# Fitting an antibody to an acidic patch on the ferric uptake regulation protein

How does an antibody grip a surface that is already comfortable in water? This site on the ferric uptake regulation protein of Gammaproteobacteria combines an acidic loop, a helix carrying both glutamates and arginines, and scattered nonpolar side chains. Covering a charged group strips away its water, and a binder has to repay that cost with well-placed partners.

The target sequence: MTRNVPRKNLQAVGLKVTQPRLSIFRVLAQSSERHLSADDIHLKLAADDNEIPLATIYRVLTQFEQAGLVTRHNFESGHSVFELDSGDHHDHMICIDTGEVIEFVNEDIERLQEEVVRSAGYELIDHSLVLYVRKRH

The starting antibody variable fragment: VH: EVQLQQSGAELVKPGASVKLSCTASGFNIITNHIHWVKQRPEQGLEWIGRISPILGQTRYDPKFQGKATITADTSSNSAYLQVSSLTSEDTAVYYCARPHRLRKALQYWGQGTSVTVSS VL: DIQMTQTTSSLSASLGDRVTISCRASQDISSYLNWYQQKPDGTVKLLIYYASSVLSGVPSRFSGSGSGTDYSLTISNLEQEDVATYFCQQNYNELLTFGGGTKLEIK

Modelled complex:
Amino acid sequence: MTRNVPRKNLQAVGLKVTQPRLSIFRVLAQSSERHLSADDIHLKLAADDNEIPLATIYRVLTQFEQAGLVTRHNFESGHSVFELDSGDHHDHMICIDTGEVIEFVNEDIERLQEEVVRSAGYELIDHSLVLYVRKRH
Amino acid sequence: EVQLQQSGAELVKPGASVKLSCTASGFNIITNHIHWVKQRPEQGLEWIGRISPILGQTRYDPKFQGKATITADTSSNSAYLQVSSLTSEDTAVYYCARPHRLRKALQYWGQGTSVTVSS
Amino acid sequence: DIQMTQTTSSLSASLGDRVTISCRASQDISSYLNWYQQKPDGTVKLLIYYASSVLSGVPSRFSGSGSGTDYSLTISNLEQEDVATYFCQQNYNELLTFGGGTKLEIK
Repeated sequence: MTRNVPRKNLQAVGLKVTQPRLSIFRVLAQSSERHLSADDIHLKLAADDNEIPLATIYRVLTQFEQAGLVTRHNFESGHSVFELDSGDHHDHMICIDTGEVIEFVNEDIERLQEEVVRSAGYELIDHSLVLYVRKRH
Repeated sequence: EVQLQQSGAELVKPGASVKLSCTASGFNIITNHIHWVKQRPEQGLEWIGRISPILGQTRYDPKFQGKATITADTSSNSAYLQVSSLTSEDTAVYYCARPHRLRKALQYWGQGTSVTVSS
Repeated sequence: DIQMTQTTSSLSASLGDRVTISCRASQDISSYLNWYQQKPDGTVKLLIYYASSVLSGVPSRFSGSGSGTDYSLTISNLEQEDVATYFCQQNYNELLTFGGGTKLEIK
């Protein structure tokens, strides 16, 4: 990731470039973990001696969501996690015992979703599917 | 309306480089992949590579690695293809395309840019 | 990398005919197969994705079929506007590849 990509991306969506926005964007872009909560981001920033109040982090993430830069996932646990929208689609399974987030794509499910929408006289623009699961014994 | 507008035809000398542009309207390229496809005269389509502008990440077909460079400028809503060390084999029409977000098929295509390498 | 083969490079047919264009992949691509139409002026359009799903706005005379390694595009009731070159393309993986194309002409 070049130094100018985060700045240009903020400007391209009409957001003023500020240090909190740059820092939060970089955490989302550079983390090996694809799904981060506001608390996760807070801890990563604090580890780099760059403390940003949790309320500020949540406000910035909401601004990123409204600008289309991130996707918010409100899983059943009550905690939101965020990821950058890179243009790739995937759905989620959440293990209810461990909280593990598992990404997947199943093309038969995708096709059936389009068929349902088309049969109702609409065009499918986007969707979100979350499956809550438990490991089998 | 989703559109991809490409730059005009190029006549270039062997050994030079050329930089082609693809400007999007009706959508923001920042969260969409942009692909580049080559078609030599009387030949089929060849995938060159693609860019994810939000991360600045690229993927290339191995035969274009080091030959082609794909970049994006999100402030101008544009992607670029640079082809270096031009030879007669680089004479082609070059297309940009955007995939469908859910299906990944290349749904939206630019009009193509003709590049002619001639001494 | 996955090789896509269209053994018929050129095909001539009459108006109203039913035409089938074949495409074979070098490995199982699990129906991740798309069909494109390139008009003589160079304009490229997506017709079919996921082997058989016809894009909105594409005439109903176009259909796709196949699975595994073998796929087909069928045009029923051929019309003059169908004069074009047809390409199959796999997106099973990130290294996209196209078939060599099949040029359709009206005799």

Numbering runs sequentially along each chain and follows no antibody scheme. Antibody residues are labelled heavy or light, and all others belong to the target. Every structure and every effect on binding described here came from computation, with nothing measured in an experiment.

In the starting model, the heavy chain's binding loops, or CDRs, gathered around the target loop from D85 to H89, while the light chain lay against the helix bearing E107 and E114. At each step, a script made one or more replacements in the current lead, meaning the best design so far.

Step 1. Heavy H33N/H100R replaced two histidines. The first, in CDR-H1, had hydrogen-bonded to the S86 backbone, and the second, in CDR-H3, had grazed E114. Predicted affinity decreased, and the pair was dropped. The arginine found a salt bridge with E123, but the asparagine scarcely reached S86, and light Y49 lost its hydrogen bond to E114. The losses may have outweighed the new ion pair, though neither replacement could be blamed alone.

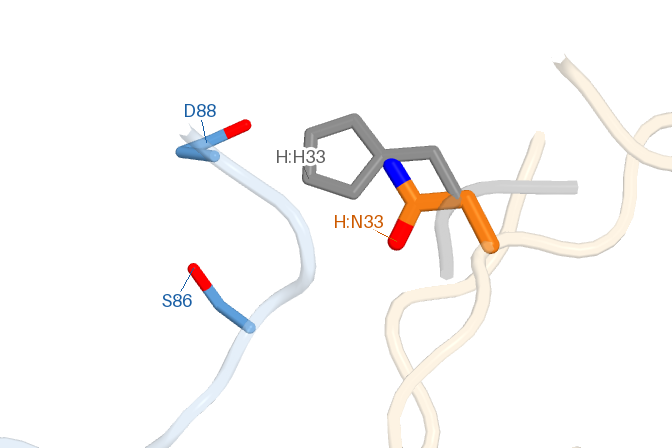
Heavy H33N beside target S86 and D88, with the old side chain gray, the new one orange and target residues blue. Dashes in these pictures mark polar contacts in a single prediction; the text goes by what most predictions agree on, which may be fewer bonds.

Step 2. Heavy S52P/L102M changed a CDR-H2 serine that brushed S86 and a CDR-H3 leucine that rested against H89 and L124. The combination was predicted to be severely damaging and was discarded. No reliable bound arrangement emerged, so there were no new contacts to interpret. Proline might have distorted its loop, or flexible methionine might have fitted less snugly than leucine.

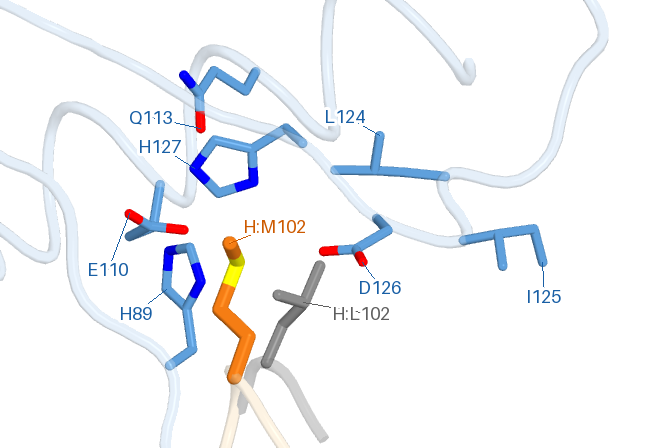
Heavy L102M laid onto the earlier design's pose, near target residues including H89 and L124.

Step 3. Light N93S altered a CDR-L3 asparagine that had no lasting contact with the target. It was predicted to be tolerated, but brought no clear gain and was not kept. Serine made no stable contact either, which probably explained why exchanging these small polar residues mattered so little.

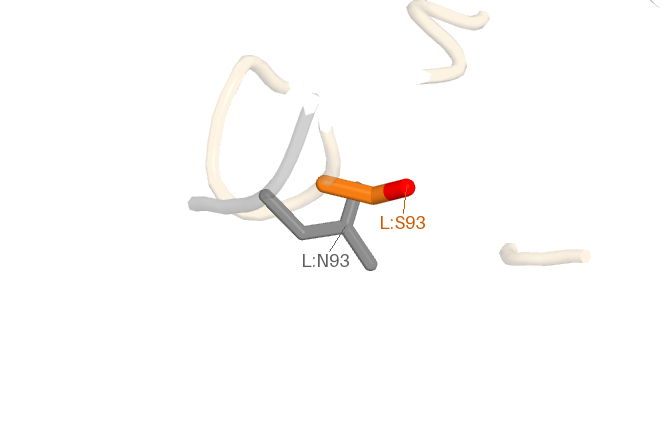
Light N93S, with no target residue close enough to be drawn.

Step 4. Heavy H33L put a nonpolar side chain in place of the histidine bonded to the S86 backbone. Predicted affinity held about level, and the starting design remained the current lead. Leucine only skimmed S86 and D88, while heavy K104 moved its hydrogen bond from the backbone of G87 to that of H89. The histidine's bond seemed dispensable here, perhaps because new packing by heavy L55 and heavy K104 compensated.

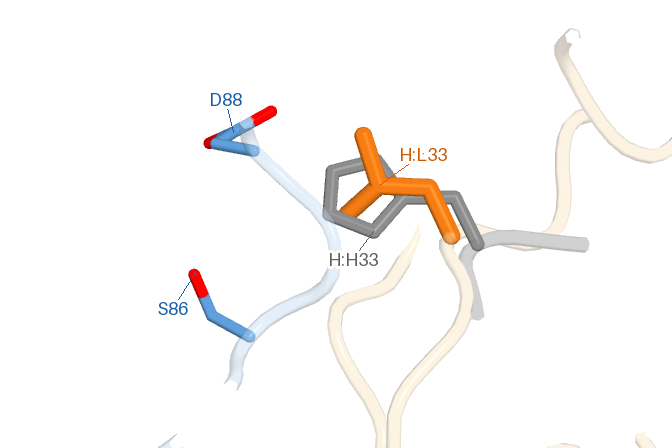
Heavy H33L next to target S86 and D88.

Step 5. Light Y50G removed a CDR-L2 ring that had lain against E107 and R111. The replacement was expected neither to help nor to hurt, and it was not carried forward. Glycine lost touch with the target, but hydrogen bonds appeared from heavy N28 to the A12 backbone and from heavy H33 to D88. Either the tyrosine had contributed little, or these distant gains masked its loss.

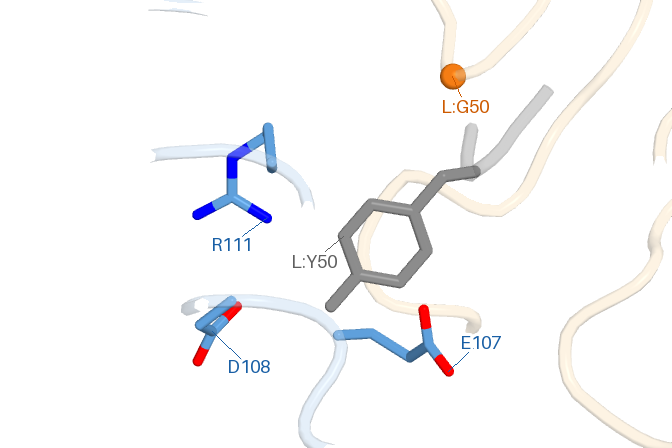
Light Y50G with target E107, D108 and R111.

Step 6. Light Y50W exchanged the same tyrosine, with its contacts to E107 and R111, for tryptophan. Predicted affinity increased, and this variant became the current lead. The larger ring system spanned E107, E110, R111 and E114, and heavy H33 gained a hydrogen bond to D88. Charged side chains have hydrocarbon stems, and tryptophan plausibly covered enough of them to earn a benefit that tyrosine had not.

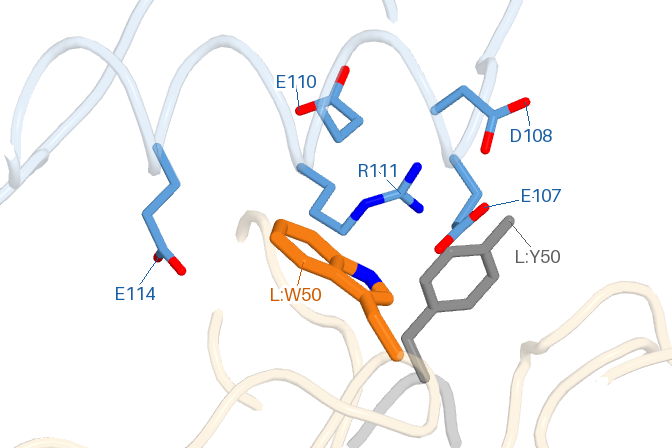
Light Y50W alongside target E107, D108, E110, R111 and E114.

Step 7. Light Y49E replaced a framework tyrosine that leaned on E114 and hydrogen-bonded to both E114 and R118. This was predicted to be damaging, so the tyrosine stayed. Glutamate formed no persistent contact. Although it could in principle have paired with R118, it was shorter than tyrosine and was probably repelled by E114. A tyrosine hydroxyl, able to donate and accept hydrogen bonds, can serve both neighbors.

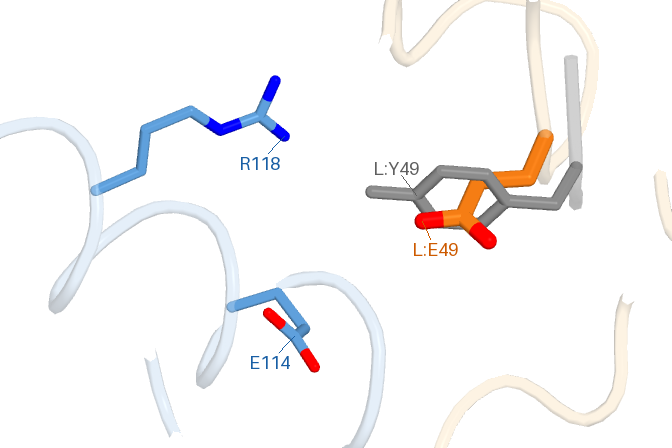
Light Y49E near target E114 and R118.

Step 8. Heavy I54Y came together with light Y32W/Y49R/S53G. Heavy I54, in CDR-H2, had nestled among F25, L84, D85 and S86, its backbone bonded to N9. Light Y32 had engaged E107, light Y49 had bridged E114 and R118, and light S53 had just reached R111. Predicted affinity decreased sharply, and the set was rejected. The antibody could no longer be placed with confidence. Crowding near F25 or repulsion from R118 was conceivable, but four simultaneous changes left the cause open.

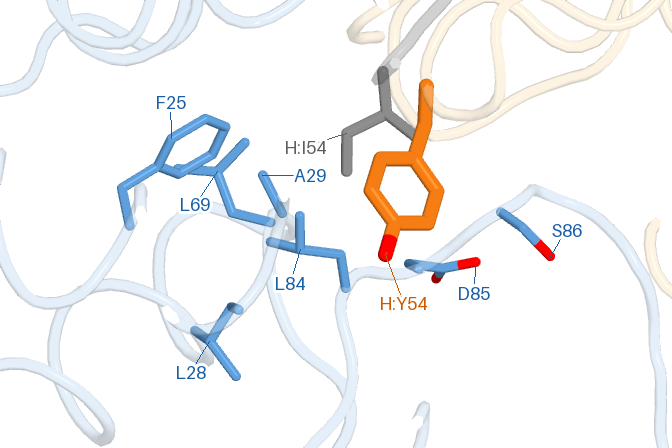
Heavy I54Y among target residues including F25, L69, L84, D85 and S86.

Step 9. Heavy H33D changed the histidine that by now touched G87 and hydrogen-bonded to D88 and the S86 backbone. The replacement was expected to hurt, and the current lead stood. Aspartate kept only a glancing contact with S86, and heavy S52 lost its own bond to that residue. Since leucine had been tolerated earlier without hydrogen bonding, the likelier trouble was a short, negatively charged side chain facing an acidic loop.

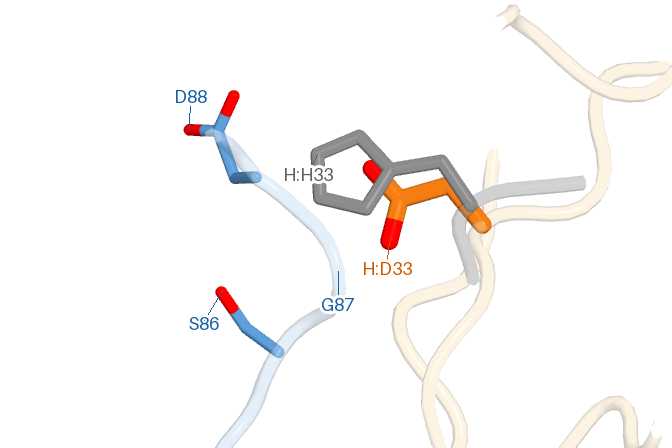
Heavy H33D facing target S86, G87 and D88.

Step 10. Heavy S52L and light S53W enlarged two serines, the first bonded to the S86 backbone and the second at the fringe of R111. Together they were predicted to be damaging, and neither was retained. Leucine settled against S86, and tryptophan covered E114, E115 and R118. However, the S86 backbone lost its hydrogen bonds from both heavy S52 and heavy H33. The added packing may not have repaid the cost of leaving that backbone without these partners.

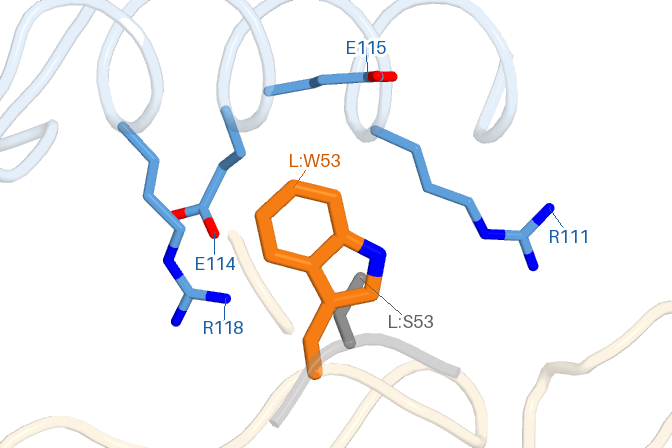
Light S53W with target R111, E114, E115 and R118.

Step 11. Heavy N28R/S52K introduced positive charges in CDR-H1 and CDR-H2, where the old residues had hydrogen-bonded to the backbones of A12 and S86, respectively. The pair was predicted to be advantageous and joined light W50 in the current lead. Lysine formed a salt bridge with D88, whereas arginine only brushed A12 and V13. Unlike leucine, lysine offered the acidic loop a complementary charge. That made it the more plausible contributor, although it was never tested alone.

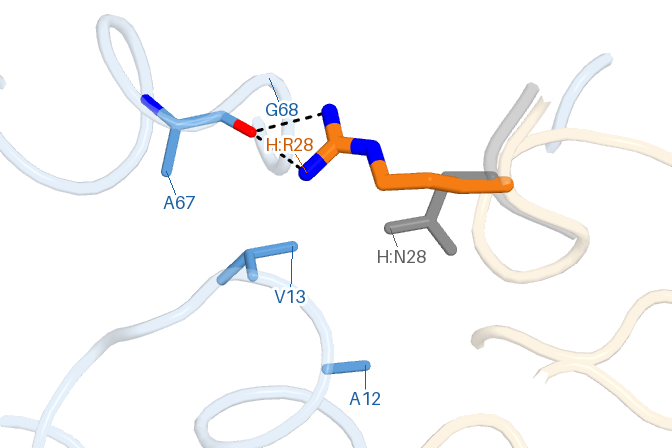
Heavy N28R near target A12, V13, A67 and G68.

Step 12. Heavy I30V/L55I was combined with light Y32T/Y92K. Heavy I30 had touched N9, V13 and L69, heavy L55 had met M1 and A29, and light Y32 had rested on E107. Light Y92 had no regular partner. Predicted affinity increased, and all four replacements were carried forward. Valine kept only N9, isoleucine kept A29, threonine still met E107, and lysine stayed free of the target. Elsewhere, heavy T74 gained a bond to the N9 backbone, heavy S75 met K8, and heavy K104 packed against E107. The replaced residues' own contacts did not explain the gain, which might have reflected a subtle repositioning or a more positive overall charge.

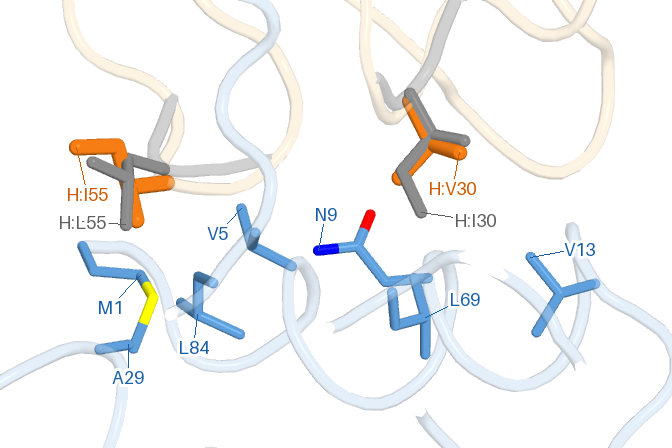
Heavy I30V/L55I amid target residues including M1, N9, V13, A29 and L69.

Step 13. Heavy R28K replaced the arginine, which had come to hydrogen-bond with the A67 backbone. With predicted affinity essentially unchanged, the current lead kept arginine. Lysine bonded to the A12 backbone instead, suggesting that either long, positive side chain could find a comparable partner here.

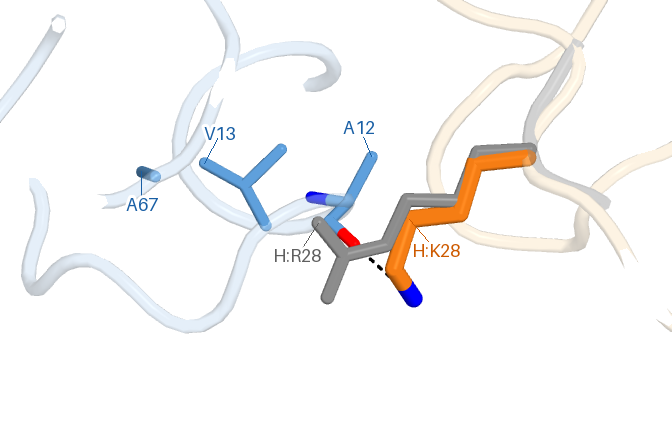
Heavy R28K beside target A12, V13 and A67.

Step 14. Heavy I54V and light Y49W trimmed the isoleucine lying against F25, L84 and S86 and enlarged the tyrosine bonded to E114 and R118. This pairing was expected to hurt and was set aside. Valine preserved the isoleucine's partners. Tryptophan still touched E114 but made neither hydrogen bond, and neighboring light W50 lost its bond to E107 and its packing against E114. These losses pointed toward the light-chain replacement, without excluding a cost from the smaller valine.

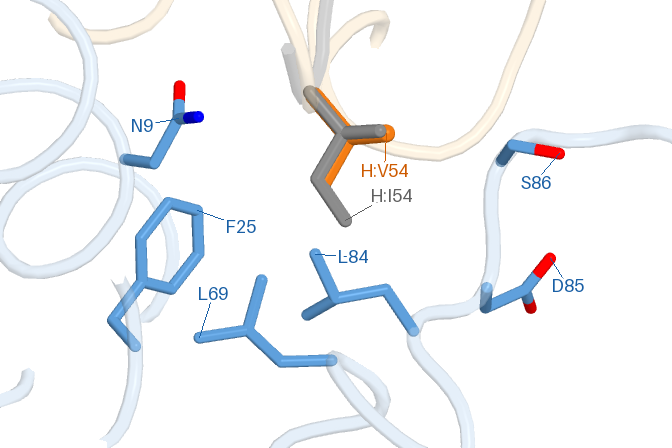
Heavy I54V with target residues including N9, F25, L84 and S86.

The best design overall came from step 12 and carried heavy N28R/I30V/S52K/L55I with light Y32T/Y50W/Y92K. Its predicted binding was far better than that of the starting antibody, and its interface was modelled with confidence.

The final sequence: VH: EVQLQQSGAELVKPGASVKLSCTASGFRIVTNHIHWVKQRPEQGLEWIGRIKPIIGQTRYDPKFQGKATITADTSSNSAYLQVSSLTSEDTAVYYCARPHRLRKALQYWGQGTSVTVSS VL: DIQMTQTTSSLSASLGDRVTISCRASQDISSTLNWYQQKPDGTVKLLIYWASSVLSGVPSRFSGSGSGTDYSLTISNLEQEDVATYFCQQNKNELLTFGGGTKLEIK

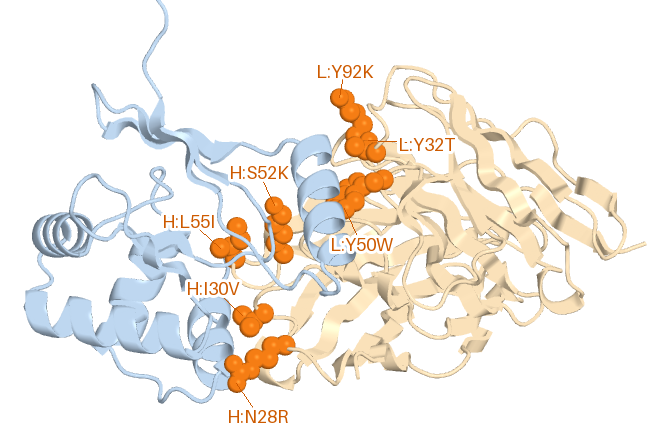
The whole final complex, with the target pale blue, the antibody pale orange and side chains that differ from the start as orange spheres.

So what did this target want? Around its acidic groups, the predictions favored long, positive side chains: heavy K52 paired with D88, heavy R101 with D85, heavy R103 with E114 and heavy K104 with E107. Along the charged helix, they favored a broad aromatic at light 50 beside a hydrogen-bonding tyrosine at light 49, the two preferences best supported by single replacements. Aliphatic residues covered the nonpolar spots, with heavy I54 against F25 and L84 and heavy L102 against L124, although alternatives there were tried only in combinations. The heavy framework added a hold on K8 and N9 through positions 73 to 75.

There was some latitude for lysine at heavy 28, leucine at heavy 33 and serine at light 93. The predictions argued most clearly against acidic side chains at heavy 33 and light 49. More tentatively, they discouraged proline or leucine at heavy 52, a bulky ring at heavy 54, and trading the hydroxyl of light Y49 for extra size or positive charge.